# Side-chain swaps in a nanobody against a YCII-related protein

The target was a bacterial YCII-related domain-containing protein.

Target sequence: MERLIKHLRYSLILMGLLFSMVAKADVWGSPKVKTYYSENKEFKLDFDPNEGASNNRQVAMDSNPNYDKSLAEKLGGDDYGMKSYFLVILKTGTNATTDQELIRESFRGHLDNINKLVSEEKMVVAGPLGSNDKNYRGIFILNNIASIEEAKEVLQTDPAINNGLLDYEIFTWYGSAALPEYLPAADKIWKLKP

Starting nanobody, numbered sequentially along its chain: QVQLQESGGGLVQAGGSLRLSCAASGSISSLYDTGWYRQAPGKEREFVATIDFLGRLDYADSVKGRFTISRDNAKNTVYLQMNSLKPEDTAVYYCAVGLAWGDPKRGNFPYWGQGTQVTVSS

Modelled complex:
Amino acid sequence: MERLIKHLRYSLILMGLLFSMVAKADVWGSPKVKTYYSENKEFKLDFDPNEGASNNRQVAMDSNPNYDKSLAEKLGGDDYGMKSYFLVILKTGTNATTDQELIRESFRGHLDNINKLVSEEKMVVAGPLGSNDKNYRGIFILNNIASIEEAKEVLQTDPAINNGLLDYEIFTWYGSAALPEYLPAADKIWKLKP
Amino acid sequence: QVQLQESGGGLVQAGGSLRLSCAASGSISSLYDTGWYRQAPGKEREFVATIDFLGRLDYADSVKGRFTISRDNAKNTVYLQMNSLKPEDTAVYYCAVGLAWGDPKRGNFPYWGQGTQVTVSS
Repeated sequence: MERLIKHLRYSLILMGLLFSMVAKADVWGSPKVKTYYSENKEFKLDFDPNEGASNNRQVAMDSNPNYDKSLAEKLGGDDYGMKSYFLVILKTGTNATTDQELIRESFRGHLDNINKLVSEEKMVVAGPLGSNDKNYRGIFILNNIASIEEAKEVLQTDPAINNGLLDYEIFTWYGSAALPEYLPAADKIWKLKP
Repeated sequence: QVQLQESGGGLVQAGGSLRLSCAASGSISSLYDTGWYRQAPGKEREFVATIDFLGRLDYADSVKGRFTISRDNAKNTVYLQMNSLKPEDTAVYYCAVGLAWGDPKRGNFPYWGQGTQVTVSS
């Protein structure tokens, strides 16, 4: 129990908030959504002569009464409020150096580069993985990157990746377009820098 | 700006026990991995045991069941309890601290102690 609480706190400092997002994820249980579904199963057809009739019928069946068009467009969400990101799984690289100064400088630069990419809105999540038998070291989620070629160029700005102390596997990842909205709260809840 | 100080080394008879301590000071992130490594004369430094930032433990096969790593976060101290010591455990033992992103089995740690000698006589 005490160990779990400490790990939650440590993860929040590095990642800025996976646990805060989980603790604040009660959006799914909104009473307004429950009220809408509990009334009954009546379906209303609503003809708008300024729009296509078949589109109006499809939208009316499953429309979100909380939909905010301006916010969805600002965040780049599709009709499902979702967006493509790049998921990066970091792993042990091929550079087996024992040069302690190089290692120190590279991993300090790794942390600095994460902060830089977050400030440039090119990265939204970063965090190390616990010990494992696959040599996976951590994850990134990259944002606002147009291609895998651009993603690889961005990753090379990390000195630990550039010099081969870390390597990676990279995937497209479909996630909530609202993912970056946690970042302002993230900056308010840390006491110490890694 | 992390400084590490090992203590608890010494001379011990085969079959005996020692407890090493590593006290950390300076600016420490509580998300650091910590570990013990050893180097015998004429040999490469080798991994002994680690405890990661989530508290997960790992041991080299050669020490599993005999050595126990533990950590007291309130004191910024990591321990290595060494039981059933053998002459081949003779080495300088180093404590190390670093970010979780590096590979602990490669010793990808930015901060190391000066080491403490452990000598196991037969």

All structures and binding outcomes below were computed, and none was measured.

## 1. D52Q and W101Q

In the starting binder, D52 of CDR2 hydrogen-bonded to target S131, while W101 of CDR3 filled a pocket that included target L90, F107, H110, I114, P128 and F140. The predicted effect of swapping both for glutamine was negative, so the starting design remained the current lead.

Q52 lost the bond to the target backbone, and Q101 reached only target H110 and P128. A polar amide probably filled this largely hydrophobic pocket poorly, though either swap could have contributed.

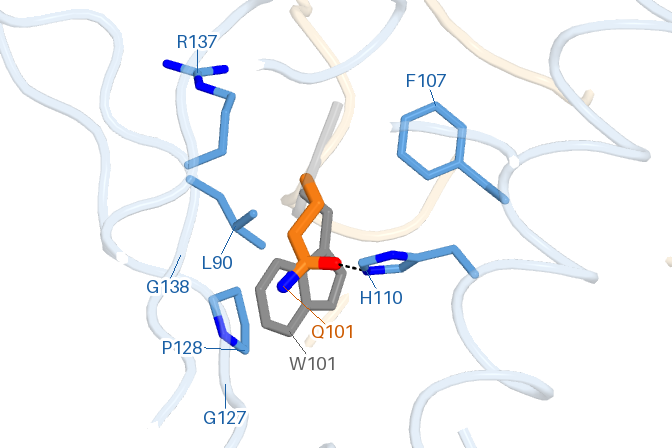
W101Q (old side chain gray, new orange) among target residues in blue, including F107, H110 and P128. Each close-up shows one of several predicted models, with close polar atoms joined by dashes; the text follows the consensus of the predictions, so the two can differ.

## 2. P110Y

Binder P110, in CDR3, lay against target R104 and bonded to it through its backbone. The P110Y variant was predicted to associate about as readily as the current lead and was not kept. Tyrosine added contact with target F107 but lost the bond to R104, perhaps an even trade.

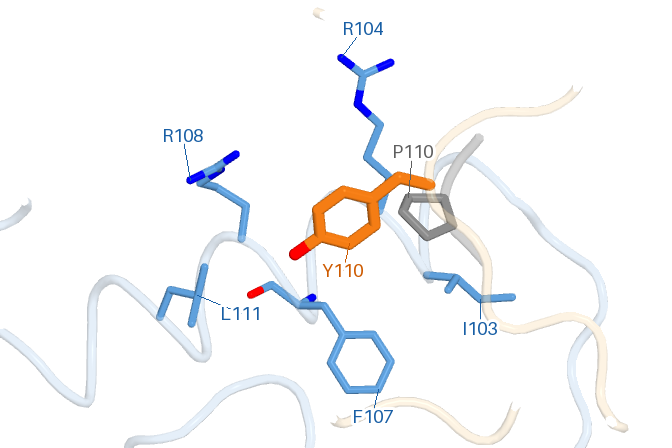
P110Y beside target I103, R104 and F107.

## 3. S30G, N108Q and P110Y

Binder S30 had no lasting target contact, N108 grazed target residues including T97 and I103, and P110 rested on target R104. In silico, the three swaps left affinity essentially unaltered, and the lead stood. G30 stayed clear of the target, while Q108 settled against target I103 and Y110 against R104 and F107. The added packing brought no evident benefit.

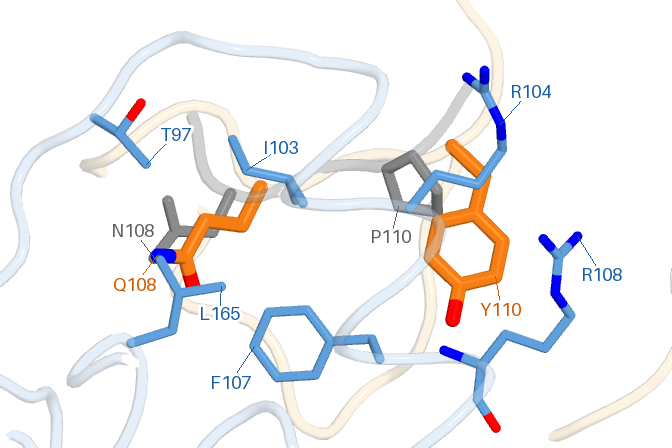
P110Y and N108Q near target T97, I103, R104 and F107.

## 4. G55H, R56F and L99F

Binder G55 lay off the interface, R56 bonded to the backbone of target S131, and L99 of CDR3 touched target L111. With these swaps introduced, predicted affinity held steady, and none was retained. Neither H55 nor F56 engaged the target, while F99 moved onto target F107. New packing around CDR3 may have offset the lost bond.

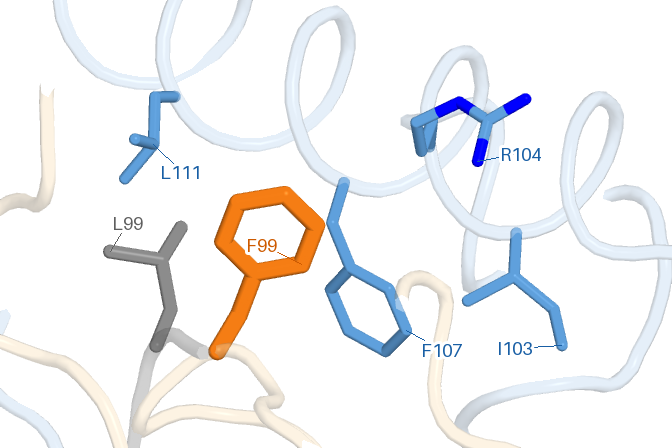
L99F near target F107 and L111.

## 5. G55Y and G102H

Of these two binder glycines, only G102 engaged the target, through a backbone bond to R137. Modelled binding was down against the current lead, which stayed. Y55 found no partner; H102 kept the bond and met target F107, while binder D52 and W101 each lost some packing. Histidine may have disturbed the loop, but its effect was not isolated.

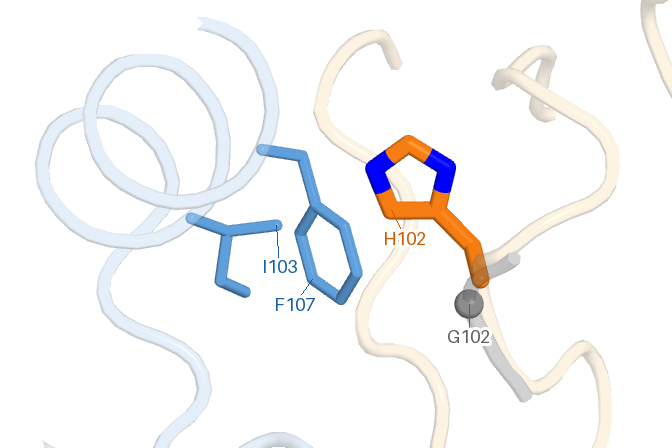
G102H beside target I103 and F107.

## 6. D33N and R56K

Binder D33, in CDR1, made no stable target contact, and R56 bonded to the backbone of target S131. The computed effect on binding was positive, and the variant became the current lead.

K56 kept the bond and also lay against that serine, while binder N108 and P110 gained contact with target I103. N33 remained off the interface. A better-fitting lysine or the removal of a negative charge could each have helped.

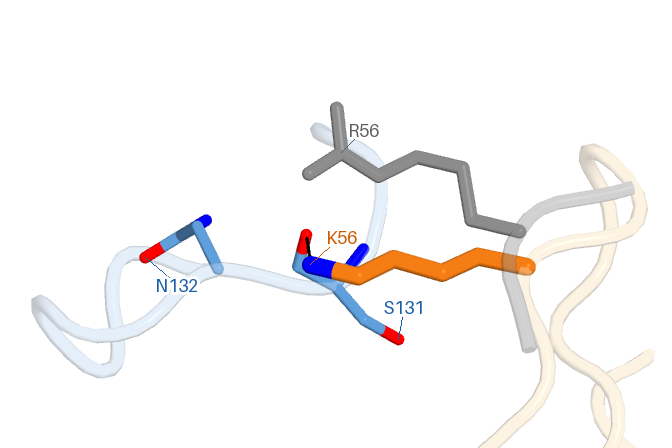
R56K beside target S131 and N132.

## 7. N108Q

Binder N108 now rested against target I103. The N108Q variant was predicted to associate more readily than the current lead and replaced it.

Glutamine kept that contact and bonded to the backbone of target N95 and T97, while binder W101 rearranged its pocket contacts. The extra methylene probably let the amide reach the target loop. These bonds had been absent in round 3, suggesting that they depended on the surrounding sequence.

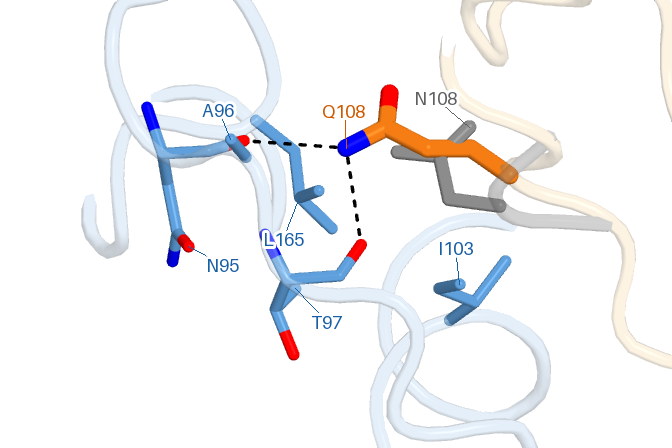
N108Q beside target N95, A96, T97 and I103.

## 8. F53V, W101L and R106M

Binder F53 covered target P128, L129 and G130, W101 occupied the pocket, and R106 bonded to the backbone of target G93. In silico, the swaps lowered affinity sharply and were discarded.

The binder shifted: V53 only brushed target P128, L101 held part of the pocket, and M106 lost the bond. Removing aromatic surface and a hydrogen-bond donor together probably loosened several anchors.

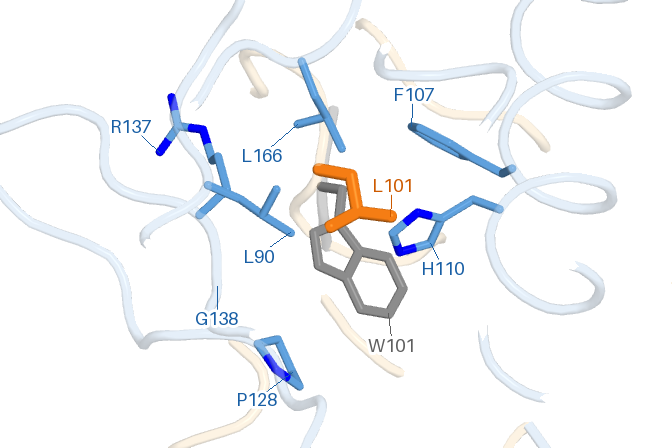
W101L among target F107, H110 and L166.

## 9. G102W and R106Q

Binder G102 lightly touched target F107 and R137, while R106 engaged target G93 and A96. With both swaps introduced, predicted affinity fell, and the lead was unchanged. In a shifted pose, W102 met target F107 and bonded to R137, but Q106 disengaged and binder W101 lost contacts. Crowding, loss of the arginine, or both may have been responsible.

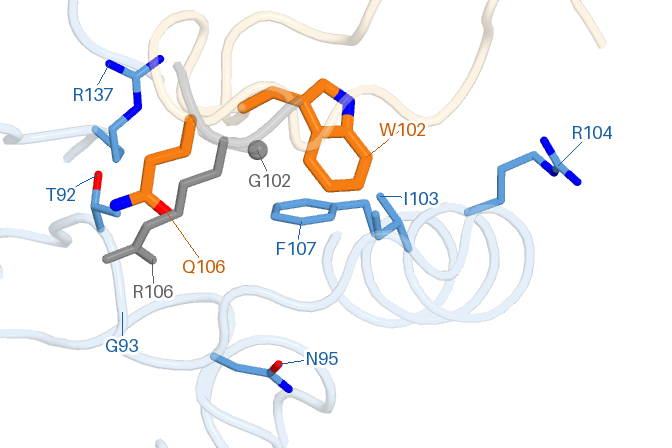
G102W and R106Q near target T92, G93, F107 and R137.

## 10. L54Y, L99V and D103N

Binder L54 grazed target G130, L99 touched target F107 and L111, and D103 formed a salt bridge with target R137. Modelled binding was far below that of the current lead, which stood.

Y54 gained packing on target G130, but V99 kept only F107, neutral N103 lost the salt bridge, and the pose moved. Lost charge pairing was one plausible cause among several.

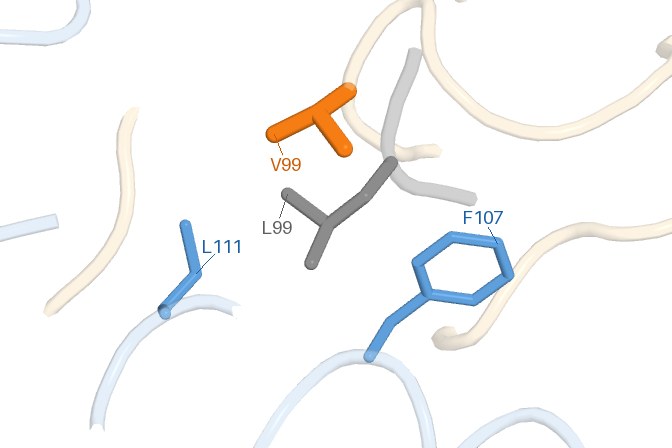
L99V beside target F107 and L111.

## 11. Y32R and F53Y

Binder Y32 had no persistent target partner, whereas F53 lay along target P128 to G130. The predicted effect of the swaps was strongly negative, and both were dropped.

R32 scarcely reached target P194, and Y53 retained only G130. As the binder shifted, its D52 and K56 lost their bonds to the backbone of target S131. The added hydroxyl may have displaced CDR2, although the new charge could also have mattered.

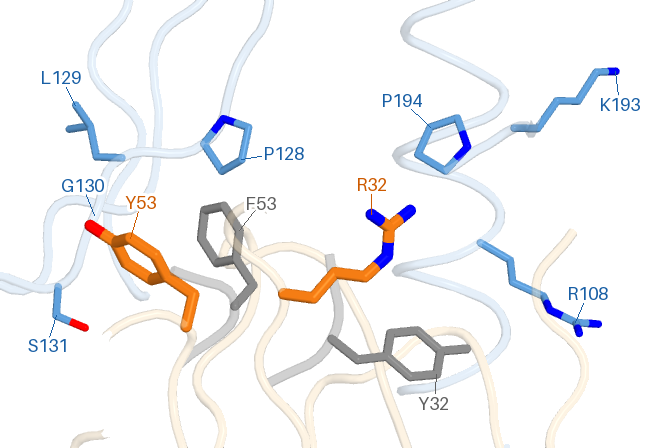
F53Y and Y32R near target P128, G130, S131 and P194.

## 12. L99I, G102L and P110Y

Binder L99 touched target F107 and L111, G102 skimmed target F107 and R137, and P110 lay on target I103 and R104. The variant was predicted to associate more readily and became the current lead.

All three new side chains met target F107. Backbone bonds linked binder A100 and L102 to target R137, and binder Y110 to target R104. A hydrophobic cluster around the target phenylalanine plausibly explained the gain, though this round could not apportion it.

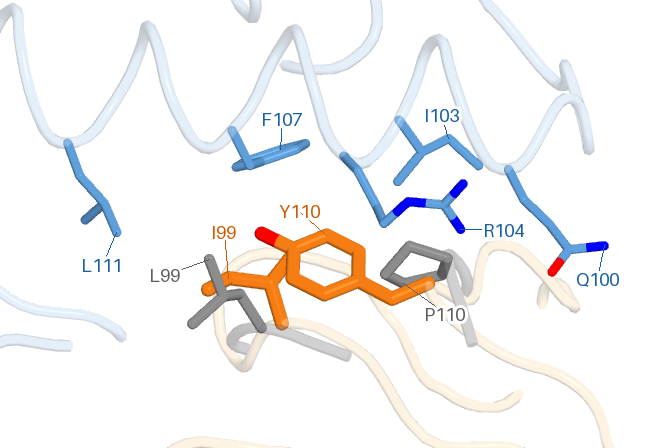
P110Y and L99I beside target I103, R104, F107 and L111.

## 13. F53V

Binder F53 still covered target P128, L129 and G130. In silico, F53V alone lowered affinity greatly and was rejected. Valine held none of these contacts, probably because it was too short to reach a loop that suited a flat, nonpolar ring.

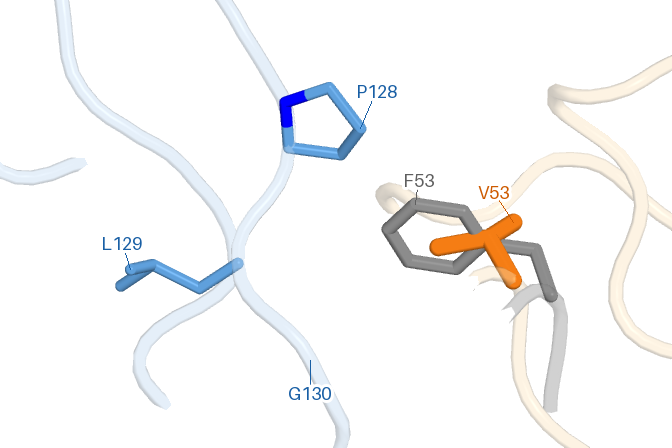
F53V beside target P128, L129 and G130.

## 14. L102A, R106T and Y110H

Binder L102 rested on target F107, R106 engaged target T92 and G93, and Y110 spanned target I103, R104 and F107. With these swaps introduced, predicted affinity fell steeply, and the lead stayed.

A102 kept leucine's partners, but T106 lost the bond to target G93 and the binder's H110 no longer reached target I103. The smaller side chains probably thinned the interface together.

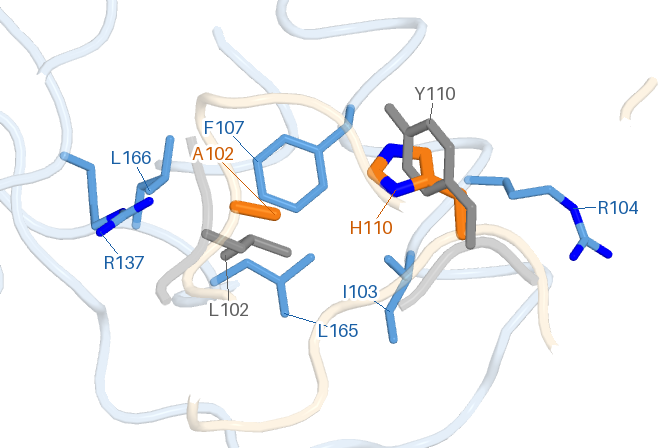
Y110H and L102A near target I103, R104, F107 and R137.

## 15. I99L

Binder I99 sat against target F107. With the original leucine restored, modelled binding was far down against the current lead, so isoleucine stayed.

Leucine added contact with target L111, yet binder A100 lost its backbone bond to target R137 and Q108 its contact with target A96. In this version of CDR3, the β-branched isoleucine may have held a loop shape that mattered more than extra packing.

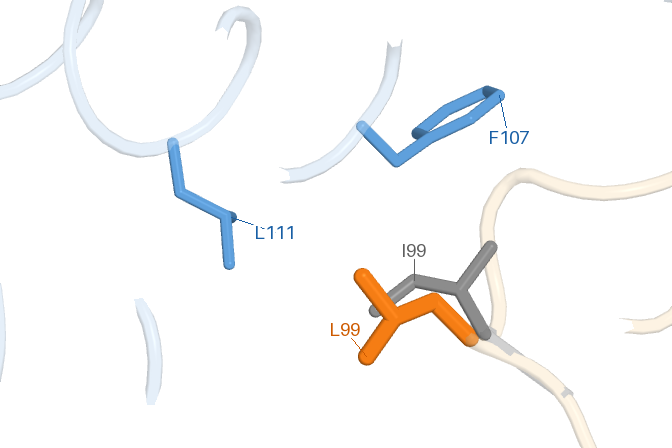
I99L beside target F107 and L111.

## 16. L102A

Binder L102 touched target F107 and bonded through its backbone to target R137. The computed effect of L102A was negative, and leucine was retained. Alanine preserved both interactions, but binder Q108 lost its hold on target N95, A96 and T97. Leucine's bulk therefore seemed to support another part of CDR3.

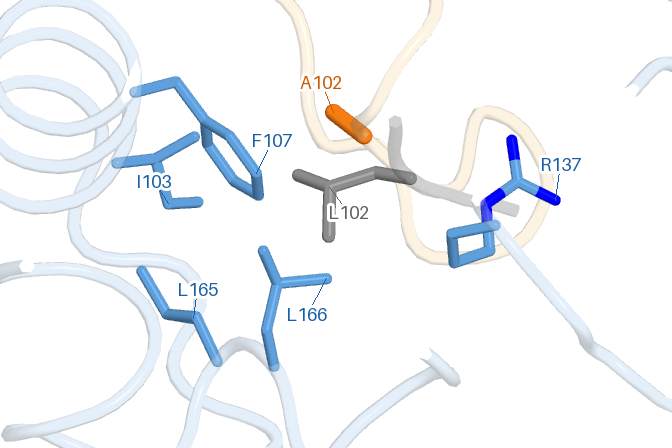
L102A near target I103, F107 and R137.

## 17. W101P and R106Y

Binder W101 filled the pocket, and R106 engaged target T92 and G93. The variant was predicted to associate far less readily than the current lead and was set aside.

P101 touched only target F107, R137 and L166, Y106 lost the bond to target G93, and binder A100 lost its bond to target R137. Proline probably underfilled the pocket and constrained the loop, though neither swap was tested alone.

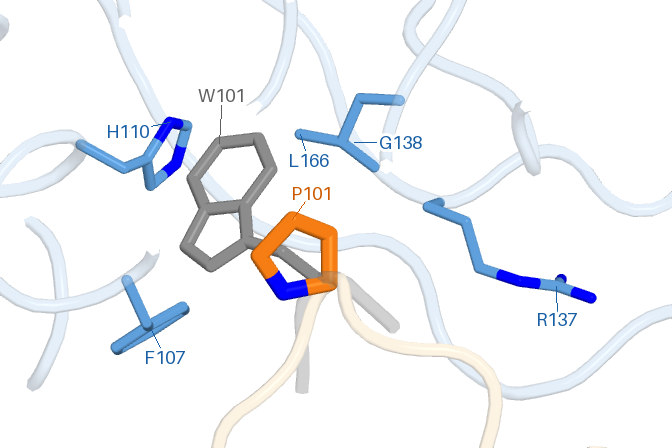
W101P near target F107, R137 and L166, with the old binder laid onto the new pose.

## The resulting design and the target's preferences

The best design came from round 12. It carried D33N, R56K, L99I, G102L, N108Q and P110Y, and was predicted to bind far better than the start, with a confidently modelled interface.

Final sequence: QVQLQESGGGLVQAGGSLRLSCAASGSISSLYNTGWYRQAPGKEREFVATIDFLGKLDYADSVKGRFTISRDNAKNTVYLQMNSLKPEDTAVYYCAVGIAWLDPKRGQFYYWGQGTQVTVSS

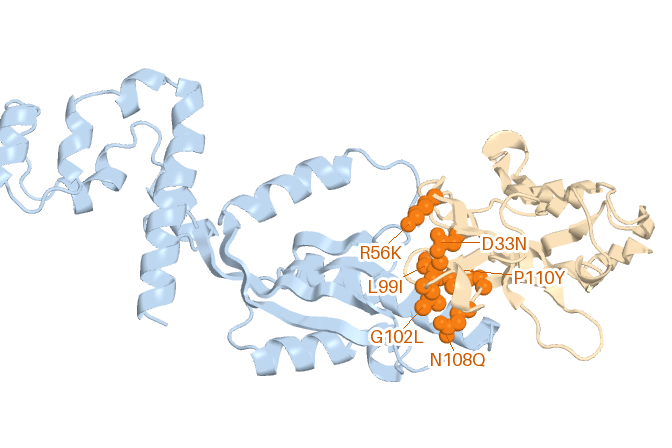
The final complex, with the target pale blue, the binder pale orange and the changed side chains as orange spheres.

The predictions favored a CDR3 that placed tryptophan at 101 in the hydrophobic pocket and surrounded target F107 with isoleucine at 99, leucine at 102 and tyrosine at 110, although that tyrosine alone had been neutral. Long hydrogen-bond donors, binder R106 and Q108, reached the target backbone between G93 and T97. In CDR2, phenylalanine at 53 covered target P128 to G130, while binder D52 and K56 held target S131.

The clearest changes to avoid were shrinking binder F53 or L102 and returning I99 to leucine. Variants that replaced W101 or R106, or put an aromatic ring at 102, also had weaker predicted binding, though always alongside other swaps. Overall, the models favored close hydrophobic packing that preserved the hydrogen bonds around it.